Nanobody design against a MoaD family protein from Syntrophomonadaceae

Target, the MoaD family protein: MKVLFFATLRKVTGCTETEVHGPADLEGVLRELGARYGSAFKEKVFPDGQLSRDVMVMINGHAVEHLGGSKAVVNEDDTIAIFPRLAGG

Starting nanobody, numbered sequentially along its chain: QVQLQESGGGLVQAGGSLRLSCAASGSLLGLILMGWYRQAPGKEREFVAAIFSGGETYYADSVKGRFTISRDNAKNTVYLQMNSLKPEDTAVYYCAVFLYRGGPKEYWGQGTQVTVSS

Predicted starting complex, target first:
């Protein structure tokens, strides 16, 4: 699955997009990204193993709040977009 | 390439209303969201509201129930209806368009000033 980073998240990850393969839900995707990008990513996006209120996450054009949050099902062809609530300046 | 033109900002008393508009020119193929951020002096630009390509809307907690985002697909225009305005809503409001086209792209408007007097 493809993961897109917008606004200040691009600075945290150093890229605009990446790929994640294997996980079946959003939590698994976020754990892989946390391992990949380190504590700055985890604290902004996935603090203490929970999806942050400081980001918005979309799967295929739909907000994850309506798909089960961090338990939202993901497929290998999905596009996940992550947006910070604070976009810098 | 996408260009964004905001309008509708101004000075209003607390409790008043304003309606912001953002007209997008160019193709919106690959659209992910259209939305609004705002920046008060000395602060970071913060999220206000968005409408996702699937039609779902999303609001910051500080504006929920007072602001309404909507989209006119025929005009490629997004609107922010701002009711029950408070002095803390004073900021420059920026339109944003995020899309995927050979990679993720983000476009920002020039900003429109909203000032809410007590």
């Amino acid at each position: 699955m493809k993961v897109l980073f917008f606004a200040t998240l691009r600075k945290v990850t150093g890229c605009t997009e990446t790929e994640v393969h294997g996980p079946a839900d959003l939590e698994g995707v976020l754990r892989e990204l946390g391992a990949r990008y380190g504590s700055a990513f985890k604290e902004k996006v996935f603090p203490d193993g929970q999806l942050s209120r400081d980001v918005m996450v979309m799967i295929n054009g739909h907000a994850v709040e309506h798909l089960g949050g961090s338990k939202a099902v993901v497929n290998e062809d999905d596009t996940i977009a992550i947006f910070p609530r604070l976009a810098g300046g | 390439q996408v260009q964004l033109q905001e309008s509708g900002g101004g000075l209003v008393q607390a409790g008043g209303s304003l309606r912001l508009s953002c007209a997008a020119s160019g193709s919106l193929l690959g659209l992910i969201l259209m939305g609004w951020y705002r920046q008060a002096p000395g602060k970071e630009r913060e999220f206000v509201a968005a409408i996702f390509s699937g039609g779902e809307t999303y609001y910051a907690d500080s504006v929920k129930g007072r602001f309404t985002i909507s989209r006119d697909n025929a005009k490629n225009t997004v609107y922010l209806q701002m009711n029950s305005l408070k002095p803390e809503d004073t900021a420059v409001y920026y339109c944003a368009v995020f899309l995927y086209r050979g990679g993720p792209k983000e476009y920002w408007g020039q900003g429109t000033q909203v000032t809410v007097s007590s």

All structures and binding effects described here were predicted by computation, and none was measured.

1. G103H replaced a glycine in the binder's CDR3 that only grazed target Glu17. Following this mutation, the candidate was predicted to bind about as strongly as before. His103 also stayed at the fringe of target Glu17, so the added side chain apparently found little to engage. The starting design remained the parent sequence, the basis for further mutations.

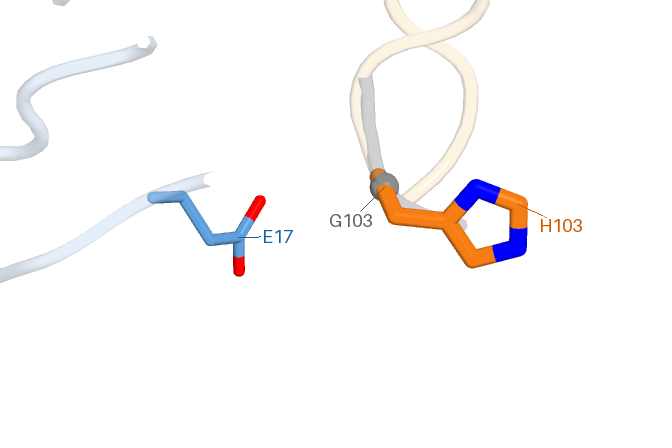
G103H beside target Glu17, with the old side chain in gray, the new one in orange and target residues in blue. These views use one predicted model apiece and draw its polar contacts as dashes; the text counts only contacts that most of the models share.

2. F98V+Y100T removed aromatic rings from CDR3. Phe98 had rested against target Phe6 and Phe83, while Tyr100 had hydrogen-bonded to target Lys2 and Glu17 and touched Lys2 and Leu4. Relative to the parent sequence, predicted binding deteriorated sharply. No reliable binding geometry emerged. The smaller side chains may have left a hydrophobic patch uncovered, although neither mutation could be blamed separately.

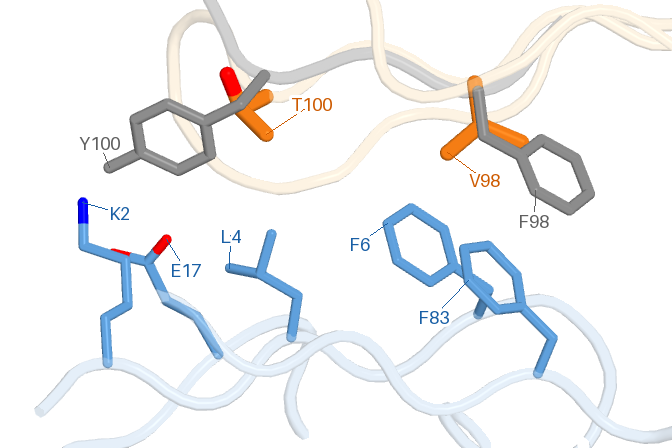
F98V+Y100T with target Lys2, Leu4, Phe6, Glu17 and Phe83.

3. Y58N modified CDR2, where Tyr58 had lain against target Met56, Glu65 and Arg85, hydrogen-bonding to the charged pair. Predicted affinity rose, and the candidate became the parent sequence. Asn58 kept the contact with target Met56 and the bond to Arg85 but let go of Glu65. A compact, neutral polar group probably fitted this site more easily than the ring.

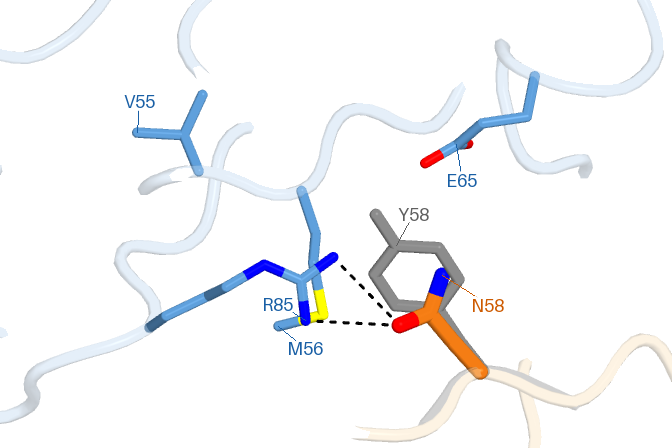
Y58N with target Val55, Met56, Glu65 and Arg85.

4. E56I+F98L+L99F spanned CDR2 and CDR3. Glu56 had touched target His62 and hydrogen-bonded to His66 and the Ala63 backbone. Binder Phe98 had covered target Phe6 and Phe83, and binder Leu99 had just reached Phe6. Following these mutations, the candidate was predicted to bind far more weakly. It could not be placed on the target with confidence. Losing the polar group at 56 or the ring at 98 could each have contributed.

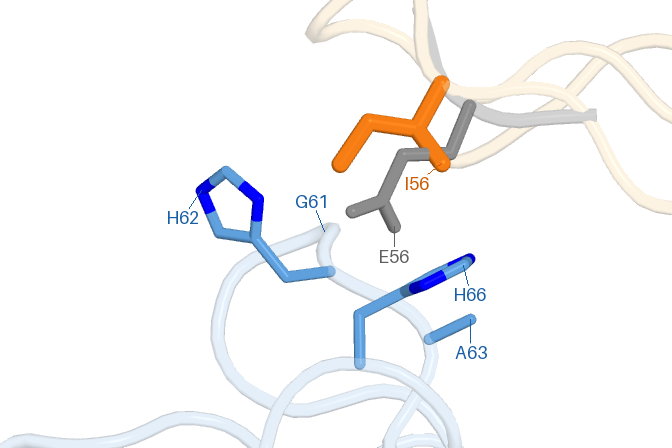
E56I with target Gly61, His62, Ala63 and His66.

5. L33A+E56D shortened Leu33 in CDR1, which had contacted target Phe83, and Glu56, which had engaged target His62, Ala63 and His66. Relative to the parent sequence, predicted binding improved, and both mutations were carried forward. Ala33 still met target Phe83. Asp56 nestled against the same target residues as Glu56, now hydrogen-bonding to His62 and the Ala63 backbone. Binder Ile32 also reached target Leu4, binder Phe52 reached target Phe83, and binder Gly54 formed a backbone hydrogen bond with target Gly61. Together, the shorter side chains may have let the loops settle closer.

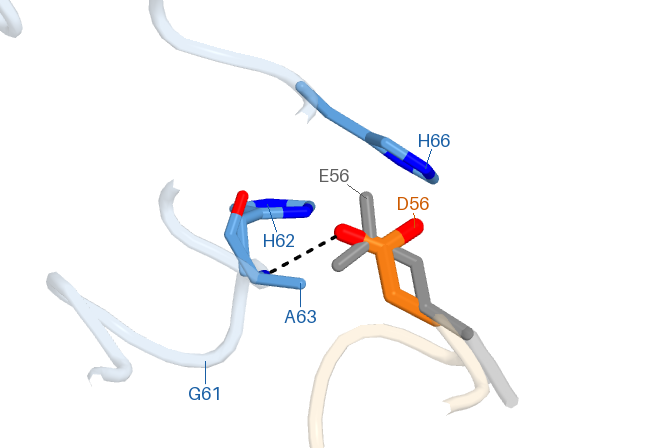
E56D with target Gly61, His62, Ala63 and His66.

6. D56G+G103P changed Asp56, which had sat among target His62, Ala63 and His66, and Gly103, at the edge of target Glu17. Computed affinity fell steeply. Gly56 made no lasting contact, Pro103 remained peripheral, and binder Ile32 lost target Leu4 while binder Ala33 and Phe52 lost Phe83. Removing the aspartate plausibly loosened this region, though the proline could also have strained CDR3.

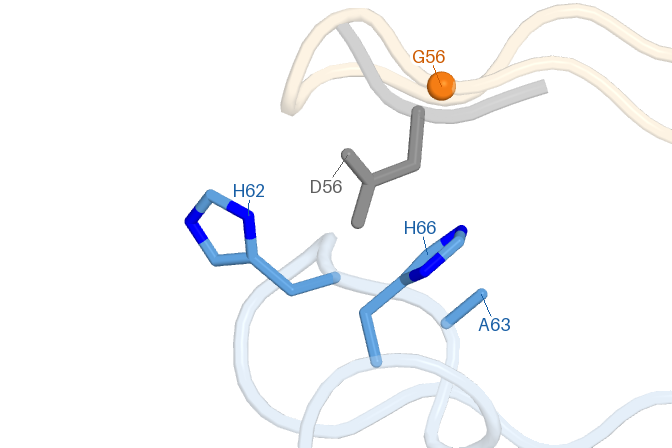
D56G with target His62, Ala63 and His66.

7. D56Q put a longer, neutral amide in place of the aspartate bonded to target His62 and the Ala63 backbone. Following this mutation, the candidate was expected to bind much more weakly. Gln56 kept the backbone bond and touched target His62 and His66, but the His62 hydrogen bond disappeared. Binder Ile32, Ala33 and Phe52 lost the same contacts as in the previous candidate. This single mutation suggested that short reach, negative charge or both mattered beside the histidines.

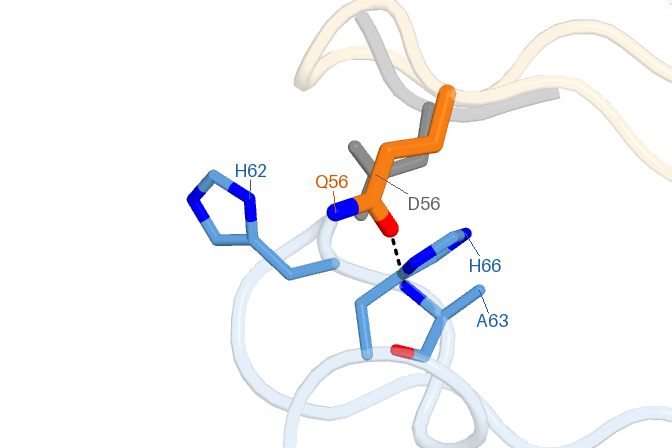
D56Q with target His62, Ala63 and His66.

8. Y59W+Y100L+P104A altered CDR2 and CDR3. Tyr59 had only brushed target Arg85. Tyr100 had hydrogen-bonded to target Lys2 and Glu17 while covering Leu4, and Pro104 had rested on target Leu4, Phe6, Thr16 and Glu17. Relative to the parent sequence, modelled binding improved, and all three mutations were kept. The Trp59 backbone hydrogen-bonded to target Arg85, and binder Glu44 reached target Leu86. Leu100 lay against target Lys2 and Leu4. Ala104 retained target Leu4, Phe6 and Thr16, with its backbone bonding to Arg10 and Glu17. Replacing proline frees a backbone NH, which may have helped, but the individual effects were not separated.

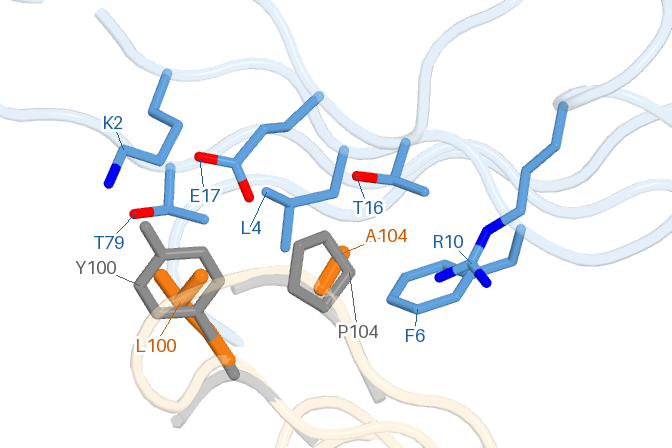
Y100L+P104A with target Lys2, Leu4, Phe6, Arg10, Thr16 and Glu17.

9. A33G+L99F+G103V modified Ala33, which had touched target Phe83, along with Leu99 and Gly103, which had skimmed target Phe6 and Glu17 respectively. Predicted affinity fell markedly. Gly33 had no stable contact, and the larger CDR3 residues stayed marginal. Binder Ile32 lost target Met58, and binder Asp56 lost its bond to target His62. The combination seemed to give up useful packing for bulk that the target scarcely met.

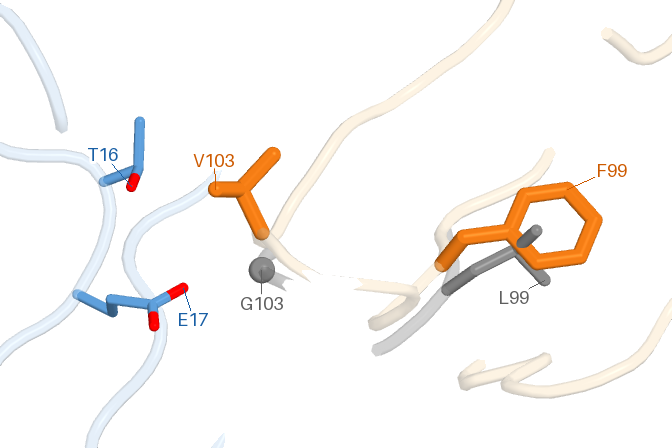
L99F+G103V with target Thr16 and Glu17.

10. G54M+L100V+E106Y replaced Gly54, backbone-bonded to target Gly61; Leu100, against target Lys2 and Leu4; and Glu106, which had formed a salt bridge with target Arg10 and a hydrogen bond to the Ala7 backbone. Following these mutations, predicted binding was far weaker. Met54 kept the backbone bond and added packing against target Gly61 and His62, but Val100 reached only target Leu4 and Tyr106 only target Ala7. The lost charge pair was one likely cost.

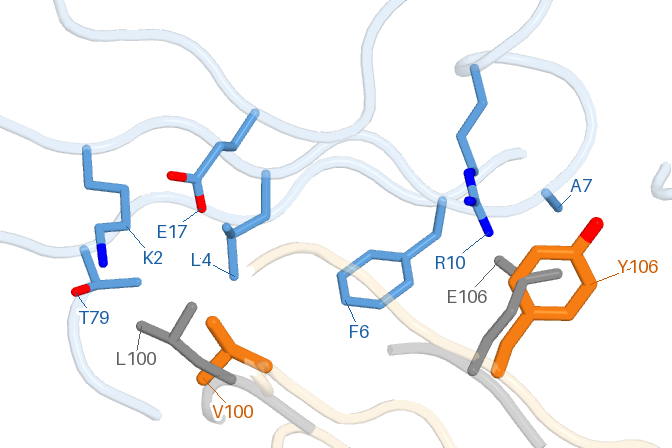
L100V+E106Y with target Lys2, Leu4, Phe6, Ala7 and Arg10.

11. F98Y+L99F+A104G changed the CDR3 residues around target Phe6. Phe98 had also met target Phe83, Leu99 had been marginal, and Ala104 had also touched target Leu4 and Thr16 and bonded to Arg10 and Glu17. Relative to the parent sequence, computed binding deteriorated greatly. Tyr98 kept its aromatic partners and Phe99 added little, while Gly104 retained only the backbone bond to target Arg10. The missing methyl group, a looser loop and the new hydroxyl were all possible causes.

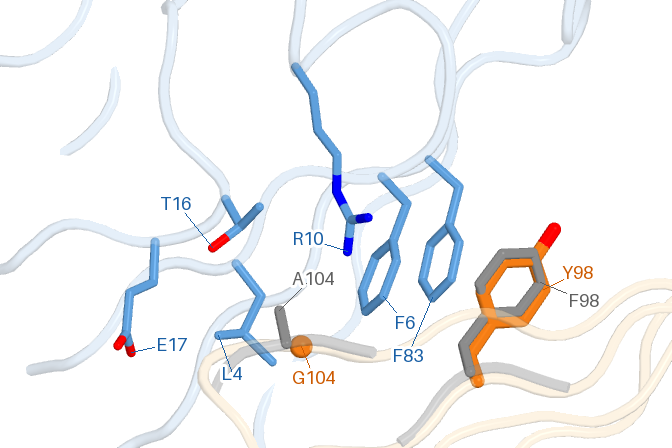
F98Y+A104G with target Leu4, Phe6, Arg10, Thr16, Glu17 and Phe83.

12. D56H+W59Y exchanged the aspartate beside target His62, Ala63 and His66, and reverted the tryptophan whose backbone had bonded to target Arg85. Predicted affinity fell sharply. His56 touched only target His66, and Tyr59 hardly reached Arg85. Binder Ile32 also lost target Leu4 and Met58. Hydrogen bonds vanished at both mutated sites, which probably left CDR2 less well anchored.

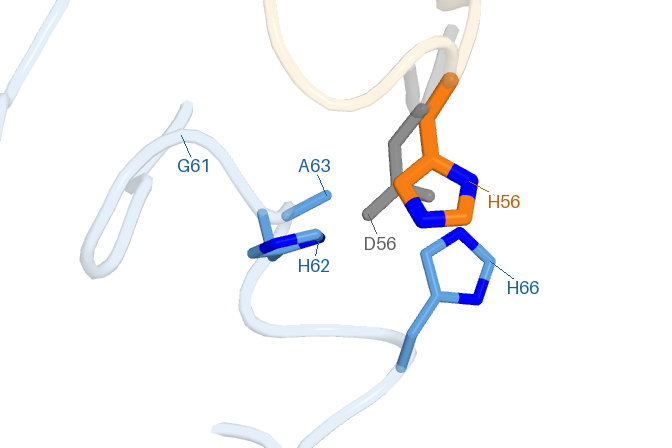
D56H with target Gly61, His62, Ala63 and His66.

13. N58D+L100Y+A104P introduced a charge at Asn58, which had contacted target Met56 and Arg85, and restored the starting residues at 100 and 104, both in contact with target Leu4 and its neighbours. Following these mutations, the candidate was predicted to bind more weakly. Asp58 formed a salt bridge with target Arg85 but lay close to the negative target Glu65. Tyr100 regained its hydrogen bonds, whereas Pro104 lacked the backbone bonds to target Arg10 and Glu17. Repulsion and lost backbone bonding may have outweighed the gains.

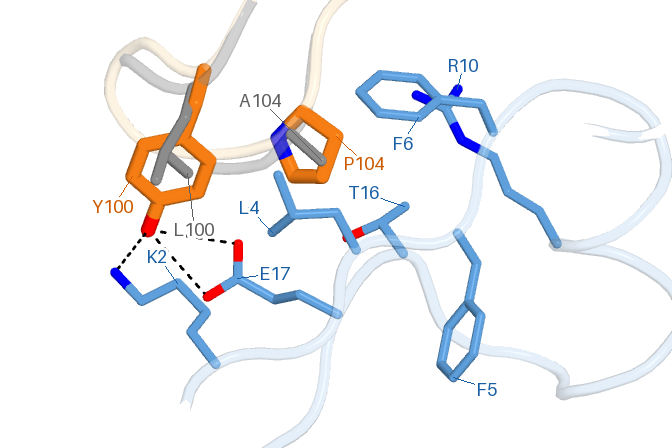
L100Y+A104P with target Lys2, Leu4, Phe6, Arg10, Thr16 and Glu17.

14. F98S removed the ring that had rested against target Phe6 and Phe83. Relative to the parent sequence, predicted binding deteriorated severely. Ser98 still touched both residues, but a small polar side chain presumably buried much less of their hydrophobic surface. Keeping the same neighbours did not mean keeping the same quality of contact.

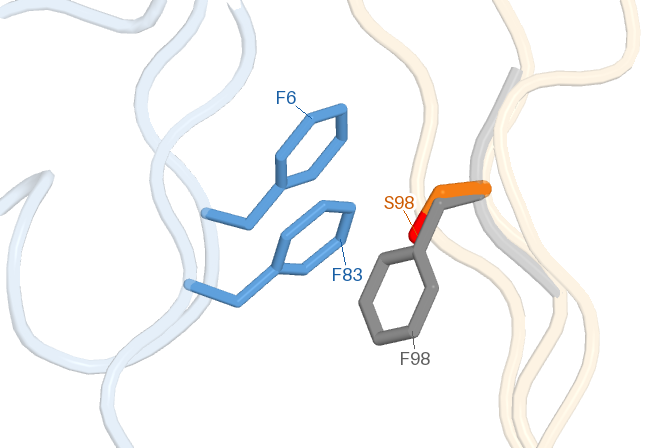
F98S with target Phe6 and Phe83.

15. G54Y added a large ring in CDR2, where the glycine backbone had hydrogen-bonded to that of target Gly61. Modelled affinity fell steeply. Tyr54 leaned on target Gly61 and His62, but the backbone bond was lost, as was the bond from binder Asp56 to target His62. Since methionine had kept the backbone bond, the likely problem here was a bulky ring displacing the loop.

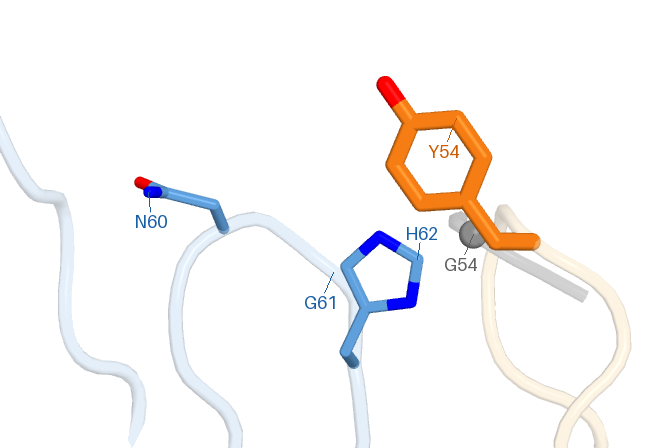
G54Y with target Asn60, Gly61 and His62.

16. F98Y, on its own, added a hydroxyl to the ring facing target Phe6 and Phe83. Following this mutation, the candidate was predicted to bind far more weakly. Tyr98 kept both partners and no contact was lost elsewhere, so the contacts did not explain the result. One possibility was that the hydroxyl became buried without a hydrogen-bonding partner.

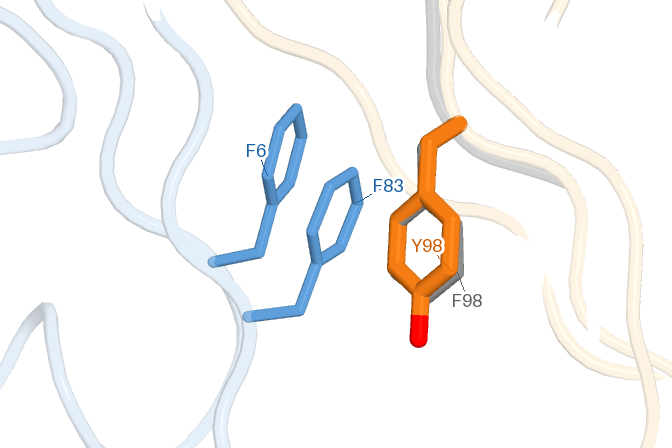
F98Y with target Phe6 and Phe83.

17. D56A+N58T+L100I replaced Asp56, bonded to target His62 and Ala63; Asn58, bonded to target Arg85; and Leu100, against target Lys2 and Leu4. Relative to the parent sequence, computed binding deteriorated sharply. The model gave no dependable arrangement of the complex. The result agreed with the other replacements of Asp56, although the beta-branched residues at 58 and 100 may also have fitted poorly.

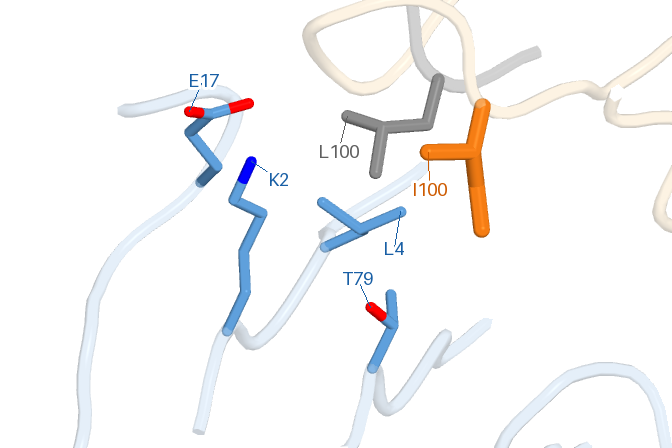
L100I with target Lys2, Leu4, Glu17 and Thr79.

18. I32M+G55P+G103L modified all three CDRs. Ile32 had spanned target Leu4, Met58 and Phe83, whereas Gly55 and Gly103 had made only glancing contact with target Gly61 and Glu17 respectively. Predicted affinity fell greatly. Met32 kept only target Met58, Pro55 had no persistent contact, and Leu103 remained peripheral. Binder Asp56 also lost target His62. Poorer hydrophobic packing and a CDR2 turn distorted by proline were both plausible reasons.

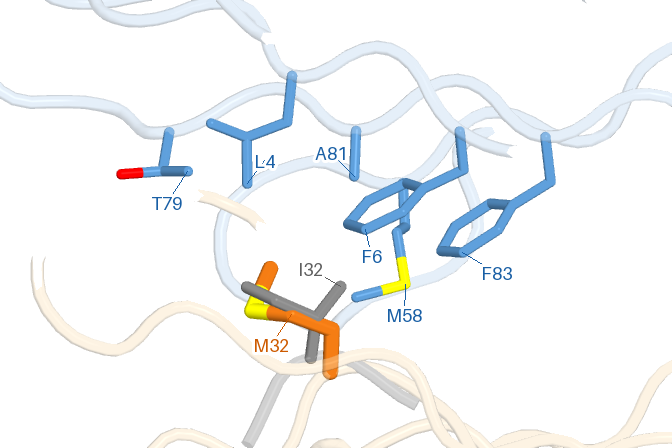
I32M with target Leu4, Phe6, Met58 and Phe83.

19. D56S+L99S placed serines at Asp56, which had engaged target His62, Ala63 and His66, and Leu99, which had scarcely met target Phe6. Following these mutations, the candidate was expected to bind much more weakly. Ser56 held the target Ala63 backbone but neither histidine, and Ser99 stayed marginal. Binder Ile32 lost target Met58, and binder Phe52 lost target Ala63. A hydroxyl was probably a poor substitute for the carboxylate, though Ser99 might also have unsettled CDR3.

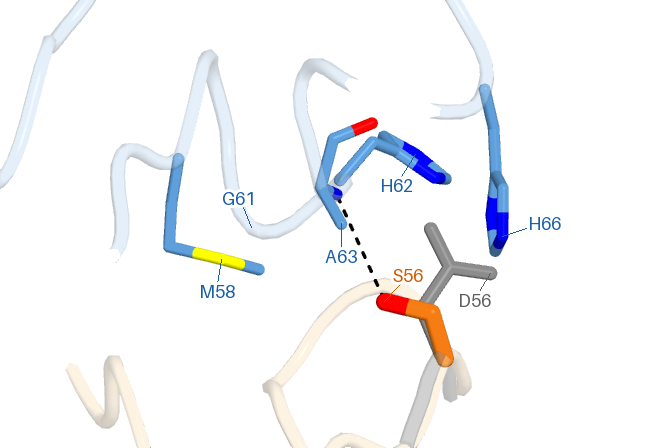
D56S with target Met58, Gly61, His62, Ala63 and His66.

The best design overall was candidate 8, carrying L33A+E56D+Y58N+Y59W+Y100L+P104A. It was predicted to bind far better than the starting nanobody, with a confidently modelled interface.

Final sequence: QVQLQESGGGLVQAGGSLRLSCAASGSLLGLIAMGWYRQAPGKEREFVAAIFSGGDTNWADSVKGRFTISRDNAKNTVYLQMNSLKPEDTAVYYCAVFLLRGGAKEYWGQGTQVTVSS

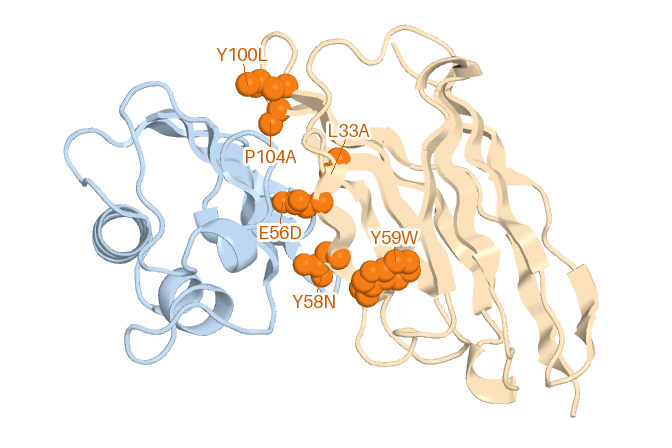
The final complex, with the target in pale blue, the binder in pale orange and the side chains that differ from the start as orange spheres.

The predictions favored closely fitted nonpolar side chains over the target's strand residues Leu4, Phe6, Met58 and Phe83. Binder Phe98 had the clearest support, since serine and tyrosine each sharply lowered predicted binding on their own. Binder Ile32, Ala33, Phe52, Leu100 and Ala104 completed this surface, although Phe52 was never varied and the others changed only in combinations.

Around that surface, the predictions favored short polar residues in CDR2: Asp56 beside target His62, Ala63 and His66, and neutral Asn58 where target Arg85 lay near Glu65. Binder Gly54 allowed a close backbone approach to target Gly61, and in CDR3 the acidic Glu106 paired with target Arg10. The binder's unmutated framework residues Tyr37, Gln39, Glu44, Arg45 and Phe47, together with the Trp59 backbone, held the target's tail from Pro84 to Gly89, while binder Asp61 paired with target Arg53.

The predictions argued against replacing binder Asp56 or Phe98 and against a bulky ring at 54. With less certainty, they also disfavored glycine at 33 or 104, a negative charge at 58 and loss of the acid at 106. Larger side chains at 99 and 103 stayed at the margin of the interface and showed no predicted benefit.